# Editing a helical minibinder against an archaeal ribosomal protein

The target, an archaeal protein containing a large ribosomal subunit uL15/eL18 domain: MISQTLIKQREKRKTNPALVEIIEFARKKELLELAKRLSGPTRKQTKINVGEIDRLKEKNILVIGKVLGEGEIEHKINISALSFSKQAKEKLKKAGCEIRTIKEEIEKNHKLEGVKII

The starting design, a 63-residue minibinder: NLIQFLIQLINFLENILDSFEDYEEENDSEDEDVKYYQKQFIYFMDNMIDFSEELLEIADQLQ

Predicted starting complex, target first:
């Protein structure tokens, strides 16, 4: 059960207006679980390397956090995240992956069907 | 009222934890015992915040 009061209160602590925009976009699209997870504290955001992503064997991934460049990725995937390191972007592009913003992913797939959220 | 109290409590706890994490970034300790207790404090604070947020969600439902 998801409180919009909690999400709005968490937004007041965010200093990044781009993040607040994404949270509000998710909330308005009725993706309240995603909005709640995006509104969480920065210290709890996911930090994951491309090598770890490759081992997941998922085709569509949304990362609530930052994708880092350690390891290798061989699978072609669609991935969105809050941010990517330069090395992560390079390795993902080399593998033929499609990189999107979270807002772009929501626009393409309103219900996030088949998307693993990490 | 309860909702306002919980909002204030959550903000207070978050402010303490933010200050503690800033201190850690500026004063990285080489003592493994100090690092252990710092991690336990963060864990404890996170649990208190999580619990307070659950209470806020319940209180929000009851109005």
């Amino acid at each position: 059960m998801i409180s919009q009061t909690l999400i709005k209160q968490r937004e007041k602590r965010k200093t990044n207006p781009a993040l607040v925009e994404i949270i509000e976009f998710a909330r308005k699209k009725e993706l309240l679980e995603l909005a709640k997870r995006l509104s969480g504290p920065t210290r709890k955001q996911t930090k994951i390397n491309v090598g770890e992503i490759d081992r997941l064997k998922e085709k569509n991934i949304l990362v609530i956090g930052k994708v880092l460049g350690e390891g290798e990725i061989e699978h072609k995937i669609n991935i969105s995240a809050l941010s990517f390191s330069k090395q992560a972007k390079e390795k993902l592009k080399k593998a033929g992956c499609e990189i999107r913003t979270i807002k772009e992913e929501i626009e393409k797939n309103h219900k996030l069907e088949g998307v693993k959220i990490i | 009222n309860l909702i306002q109290f919980l909002i204030q409590l959550i903000n207070f706890l978050e402010n303490i934890l933010d200050s503690f994490e800033d201190y850690e970034e500026e004063n990285d300790s080489e003592d493994e015992d100090v690092k252990y207790y710092q991690k336990q404090f963060i864990y404890f604070m996170d649990n208190m915040i999580d619990f307070s947020e659950e209470l806020l969600e319940i209180a929000d439902q009851l109005q």

The site lay on the target's N-terminal segment and the helix around R43. It offered the positive side chains R10, R13, K36, R43 and K44, the polar groups of S3, T5 and Q9, and nonpolar surface at M1 and L6.

On helix 1 of the binder, I7 rested on target Q9, E14, N15 and D18 met target R13, and E14 and L17 met target R43. On helix 2, D46, D50, E53 and E57 formed salt bridges with target R43, K44, R10 and K36, respectively. Binder L56 covered target L6, while binder D60 and Q61 reached the target's N-terminus.

All structures and outcomes here were computed, and none was measured in an experiment. Every edit was made in the binder, and each variant was built from and compared with the current lead, the best design up to that point.

## E21->D, E53->D, E57->A and D60->L

This variant came out behind the starting design in the prediction. It had no reliable placement on the target, so only the old contacts offered clues. Binder E21 had merely grazed target R43, but E53 had paired with target R10, E57 with K36, and D60 had hydrogen-bonded to S3 and T5. Shortening or removing those carboxylates may have weakened the hold of helix 2.

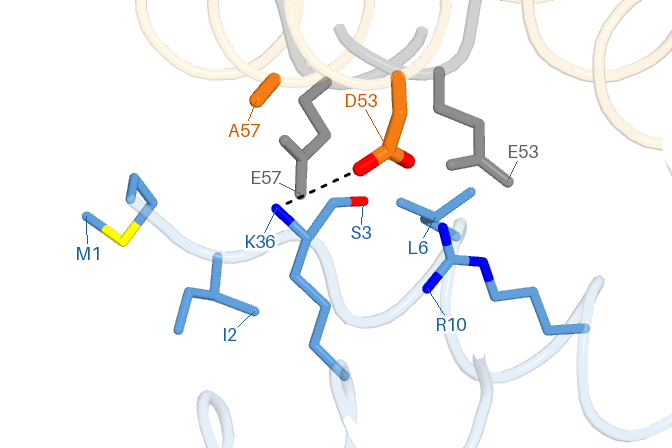
Binder edits E53->D and E57->A near target L6, R10 and K36, with old side chains gray, new ones orange and target residues blue. The close-ups each come from a single predicted structure, whose polar contacts are dashed; the text goes by what most predictions agree on, which may be fewer bonds.

## I7->Y, L17->Y, D46->A and D60->R

Predicted affinity was far lower, and the pose was uncertain. Tyrosines added bulk where binder I7 and L17 had touched target Q9 and R43. Alanine could not replace the salt bridge from binder D46 to target R43, and arginine at 60 brought positive charge toward a basic site. Any of these could have contributed.

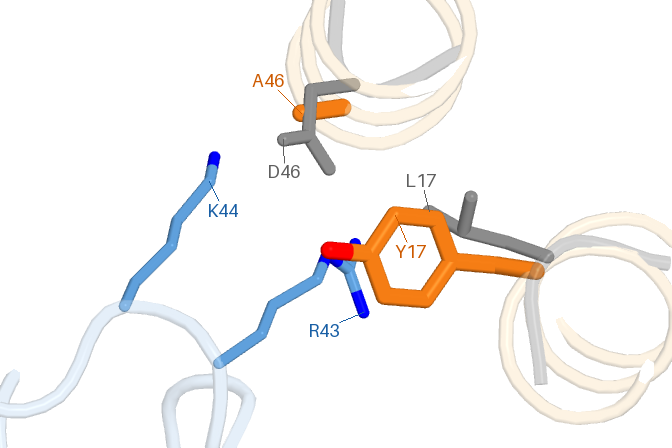
D46->A and L17->Y beside target R43 and K44, with the variant laid onto the earlier pose.

## N11->D, N15->E, E57->S and D60->N

These edits were predicted to impair binding severely. Helix 1 gained acids near target R13, while helix 2 lost the charges that had faced target K36, S3 and T5. The losses may have outweighed any gain, but no dependable structure emerged to test that idea.

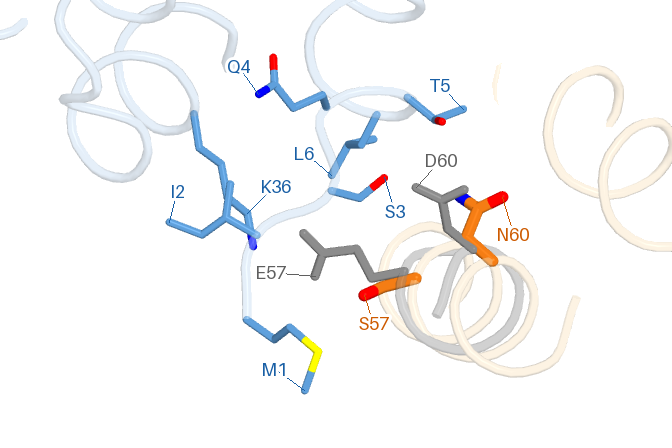
E57->S and D60->N near target S3, T5 and K36, superimposed on the earlier pose.

## N15->D

With this edit alone, the variant ranked higher and became the current lead. The hydrogen bond from binder position 15 to target R13 turned into a salt bridge, and binder N11 gained a hydrogen bond to the same arginine. Aspartate is nearly the same shape as asparagine, so it probably added charge attraction without needing more room.

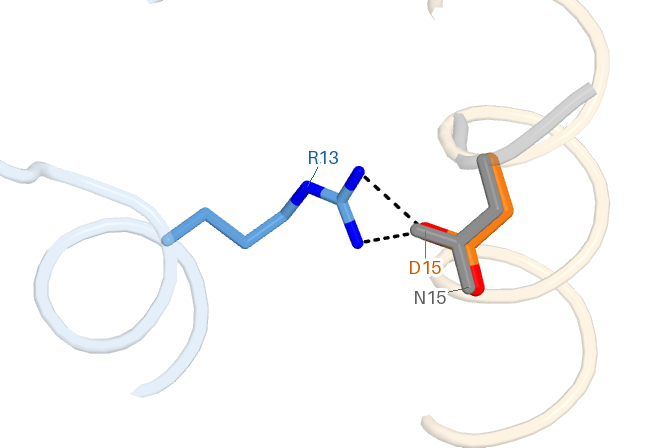
N15->D beside target R13.

## N11->M, E14->R, E53->R and D60->A

This combination was expected to be a much weaker binder, and it could not be placed with confidence. Binder E14 and E53 had paired with target R43 and R10, so arginines there would have faced like charges. Repulsion was a likely cause, although the side chains that hydrogen-bonded from positions 11 and 60 were also gone.

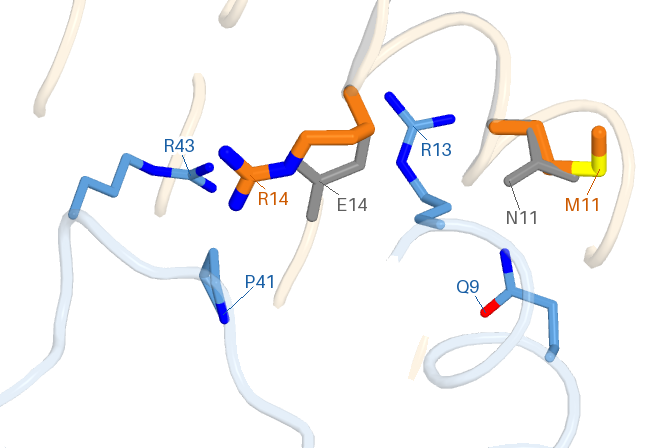
E14->R and N11->M near target Q9, R13 and R43, overlaid on the earlier pose.

## N11->F and D60->F

The phenylalanine pair came out far behind in the prediction, with no settled pose. Neither ring could reproduce the hydrogen bonds from binder N11 to target R13 or from binder D60 to target S3 and T5. Excess bulk and lost polarity were both possible explanations.

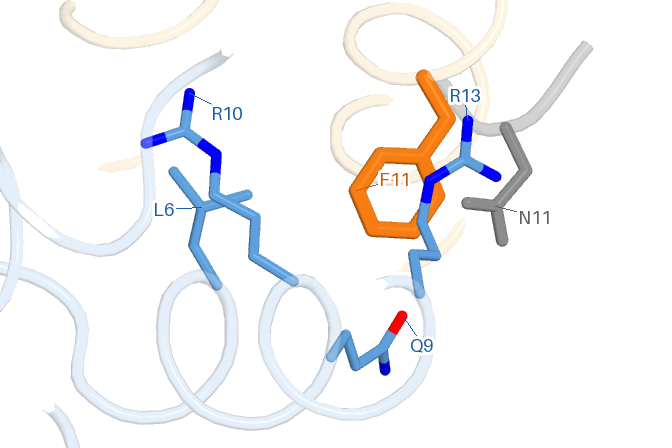
N11->F among target L6, Q9, R10 and R13.

## I7->K, I10->F, D50->P and E53->D

This variant ranked far lower, and its position on the target was unresolved. Proline removed the acid that had paired with target K44 and could have distorted helix 2. Lysine added positive charge by target Q9, and the acid facing target R10 was shortened. Binder I10 had made no steady contact, leaving its part unclear.

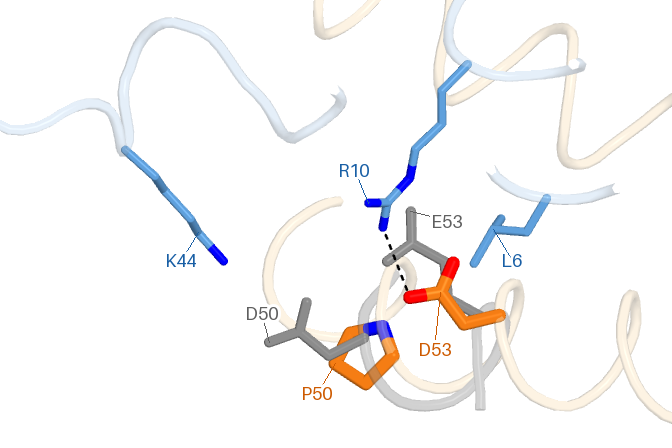
E53->D and D50->P near target L6, R10 and K44.

## I10->L, E14->I, E57->V and D60->E

Predicted affinity fell sharply, and no trustworthy pose was found. The edits at 10 and 60 were chemically conservative. Those at 14 and 57 put nonpolar branches in place of acids paired with target R43 and K36, which made them the likelier causes.

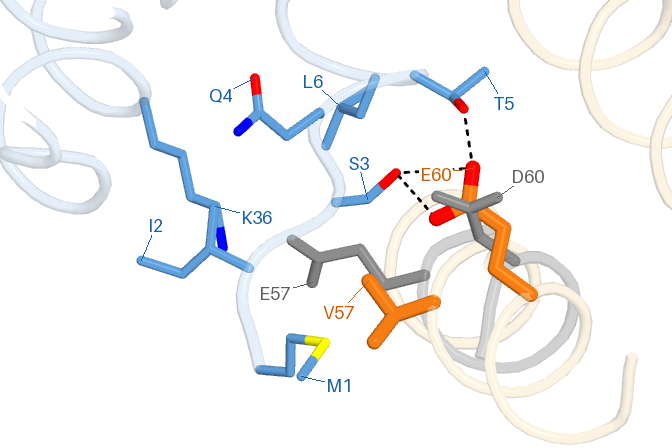
D60->E and E57->V near target S3, T5, L6 and K36.

## N11->L, E14->D, Y43->D and D60->E

This set was predicted to improve binding and became the current lead. Binder L11 lay against target Q9 and R13, with a backbone hydrogen bond to R13. The shortened acid at 14 switched its salt bridge from target R43 to R10. Binder E60 kept the hydrogen bond to target S3 but not T5, and binder position 43 stayed out of steady contact.

Elsewhere, binder I7 moved from target Q9 to T5, I10 reached target L6, and E53 gained target K36, while binder D18 let go of target R13. The interface had rearranged, and no one edit could take the credit.

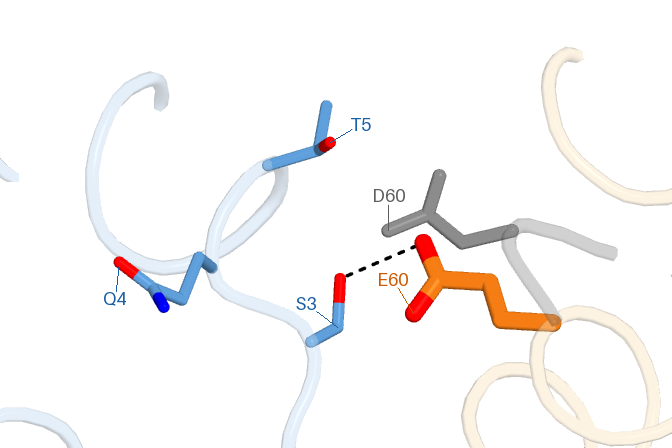
D60->E beside target S3, Q4 and T5.

## E21->A and I49->V

The two smaller side chains came out ahead in the prediction and were carried forward. Binder A21 still touched target R43, as glutamate had, and V49 only brushed target R10. Binder I7, L11 and D14 gained packing on target Q9, R10 and P41, respectively. Losses included the salt bridge from binder D46 to target R43, so the contacts did not clearly explain the gain.

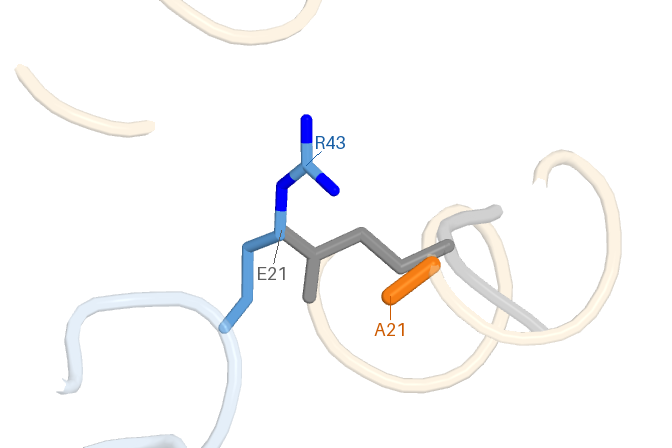
E21->A beside target R43, with the old binder laid onto the new pose.

## L17->A and L56->I

This variant was expected to be a weaker binder. Binder L17 had spanned target P41, R43 and K44, whereas alanine touched only R43. Isoleucine at 56 scarcely reached target S3 and L6, where leucine had packed. Binder D18 and D46 gained salt bridges to target R43, but D18 lost its hold on target P41 and T42. Looser packing might have been responsible, though the two edits could not be separated.

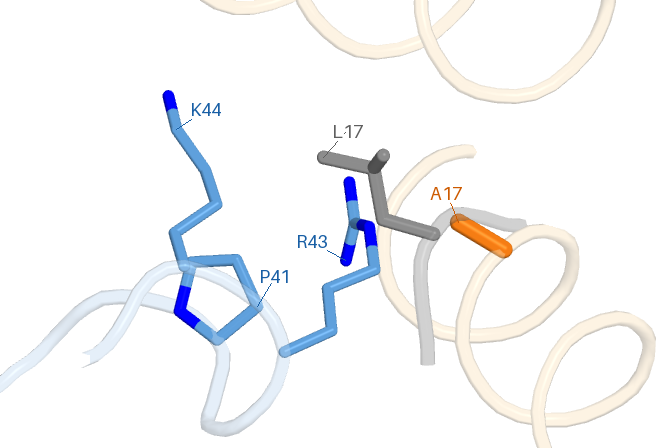
L17->A near target P41, R43 and K44.

## L17->G and E24->I

Predicted affinity was higher, and this pair entered the current lead. Glycine hardly touched target R43, and isoleucine gave up the salt bridge from binder E24 to that residue. In exchange, binder D18 and D46 formed salt bridges with target R43, and D14 gained a backbone hydrogen bond to it.

Removing leucine may have let the arginine settle among these acids. D18 and D46 had made the same gains with alanine at 17, however, so the opposite outcomes might have depended on the accompanying edits at 24 and 56.

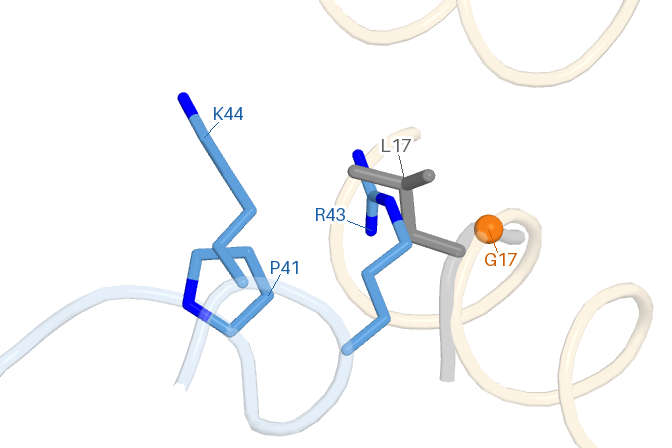
L17->G near target P41, R43 and K44.

## Q8->D, G17->A, D50->E and S52->L

This variant ranked higher and replaced the current lead. Alanine restored packing on target R43 and, being more helix-favoring than glycine, may have steadied helix 1. Binder positions 8 and 52 made no steady target contact before or after, and position 50 lost its salt bridge to target K44.

Binder Q4 gained a hydrogen bond to target Q9, I7 reached target L6, and D14 traded its backbone hydrogen bond to target R43 for a salt bridge. Binder L11 withdrew from target Q9 and R10. Which edit mattered most was unresolved.

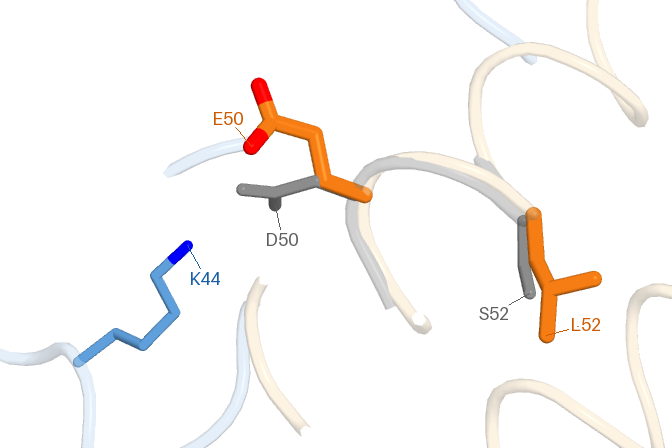
D50->E and S52->L, shown with target K44.

## L11->N

Restoring the original asparagine was predicted to impair binding. It still packed on target R13 and even added a hydrogen bond, while binder D14 regained its backbone hydrogen bond to target R43. The contacts alone therefore did not explain the decline. Leucine may have better covered the arginine's nonpolar stem, or better supported the helix.

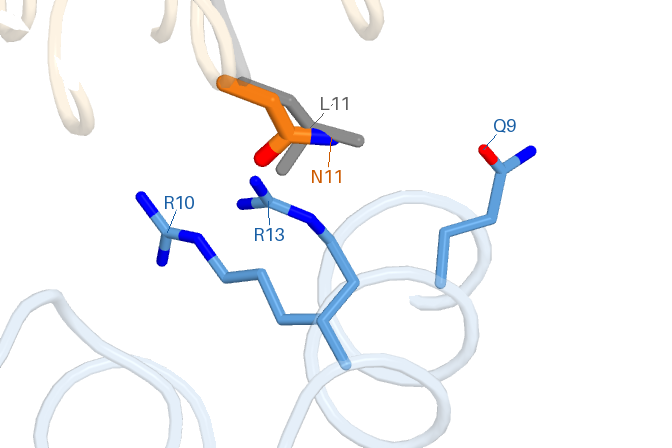
L11->N beside target Q9, R10 and R13.

## L11->V and D46->S

This pair came out behind in the prediction. Valine still touched target R13, but serine reduced the salt bridge with target R43 to a hydrogen bond, and binder Q4 lost its bond to target Q9. Both the missing charge and valine's shorter, less helix-friendly side chain could have contributed.

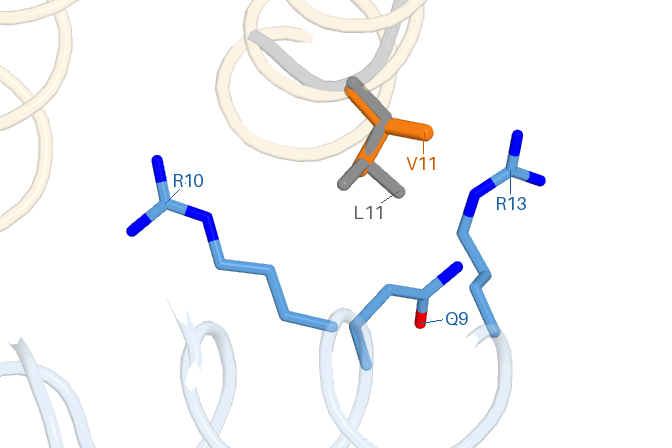
L11->V beside target Q9, R10 and R13.

## L11->M, D18->M, V49->T and L56->Y

The variant ranked far lower and yielded no credible pose. Binder D18 had paired with target R43 and hydrogen-bonded to the backbone of T42 and R43, roles that methionine's side chain could not fill. Tyrosine at 56 may also have crowded target S3 and L6. The edits at 11, on target R13, and at the marginal position 49 were milder.

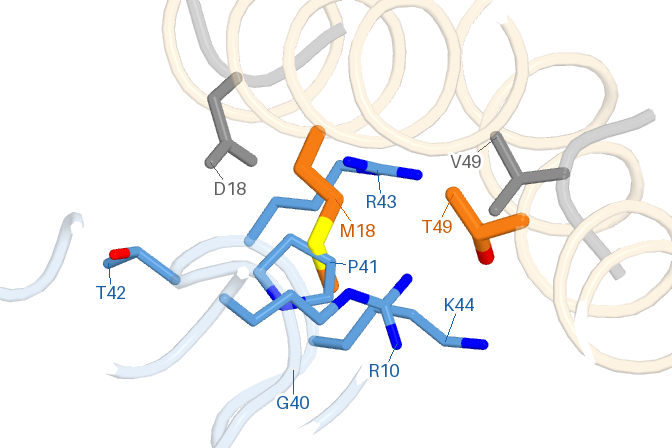
D18->M and V49->T near target R10, T42 and R43, superimposed on the earlier pose.

## L11->Q, D15->Q, D46->Q and E60->L

Predicted affinity was much lower, and the binding arrangement was uncertain. Glutamines neutralized the acids paired with target R13 and R43 and replaced the leucine lying on R13. Leucine at 60 lacked a side-chain acceptor for target S3. The decline was consistent with a site that relied on complementary charge.

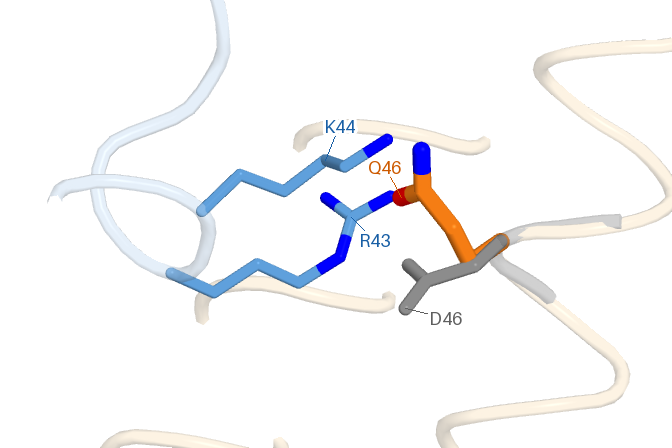
D46->Q near target R43 and K44, overlaid on the earlier pose.

## A17->Q

This single edit was expected to give a weaker binder. Glutamine still touched target R43, but binder D14 lost its salt bridge to that arginine and D18 lost its packing on it. Binder I7 also left target L6, although L11 and A21 gained packing on target R10 and R43. The longer side chain may have disturbed how R43 sat among the acids.

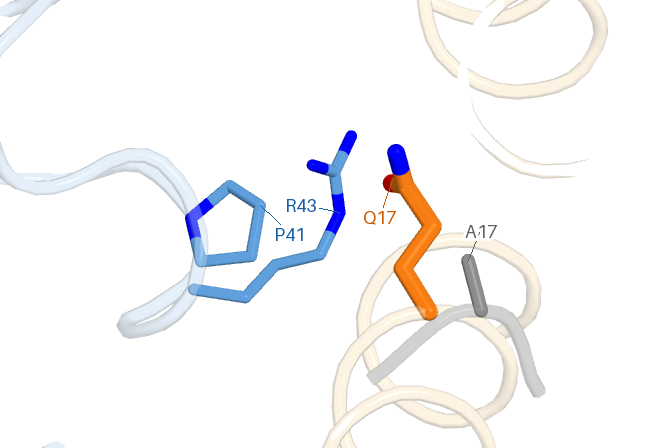
A17->Q beside target P41 and R43.

## The final design

The best design overall was the variant made with Q8->D, G17->A, D50->E and S52->L: NLIQFLIDLILFLDDIADSFADYIEENDSEDEDVKYYQKQFIDFMDNMVEFLEELLEIAEQLQ

It also retained N15->D, N11->L, E14->D, Y43->D, D60->E, E21->A, I49->V and E24->I. It ranked far higher than the start, and its interface was predicted with confidence.

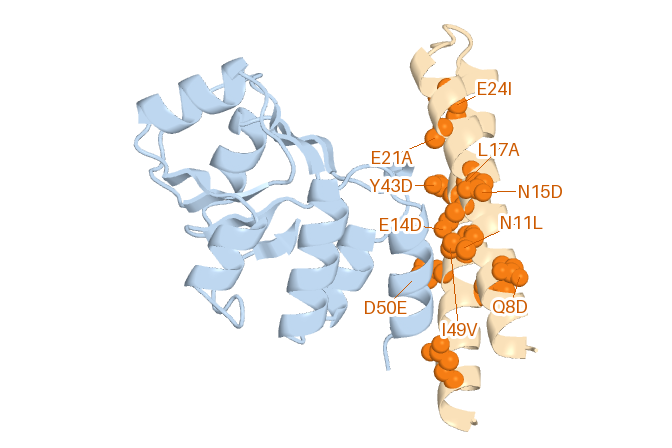
The final complex, with the target pale blue, the binder pale orange and side chains that differ from the start as orange spheres.

## What this target wants from a binder

The predictions favored acids placed against the target's basic residues. Binder D14, D18 and D46 surrounded target R43, with D18 also bonding to the backbone there. Binder D15 paired with target R13, D14 and E53 with R10, E53 and E57 with K36, and E25 with K47. Of these, only D15 was supported by an isolated edit.

Aliphatic side chains supplied the packing: binder I7, I10 and L56 around target L6, and binder L11 on target R13. Single edits favored leucine over asparagine at 11, and small alanine over glutamine at 17. At the ends of the binder, Q4 and E60 provided hydrogen-bonding groups for target Q9 and S3.

The predictions argued against neutralizing or reversing the central acids, adding aromatic bulk at the interface, or putting proline in a helix, although those edits were all tested in groups. Not every salt bridge was needed, since those from binder positions 24 and 50 disappeared in variants that ranked higher.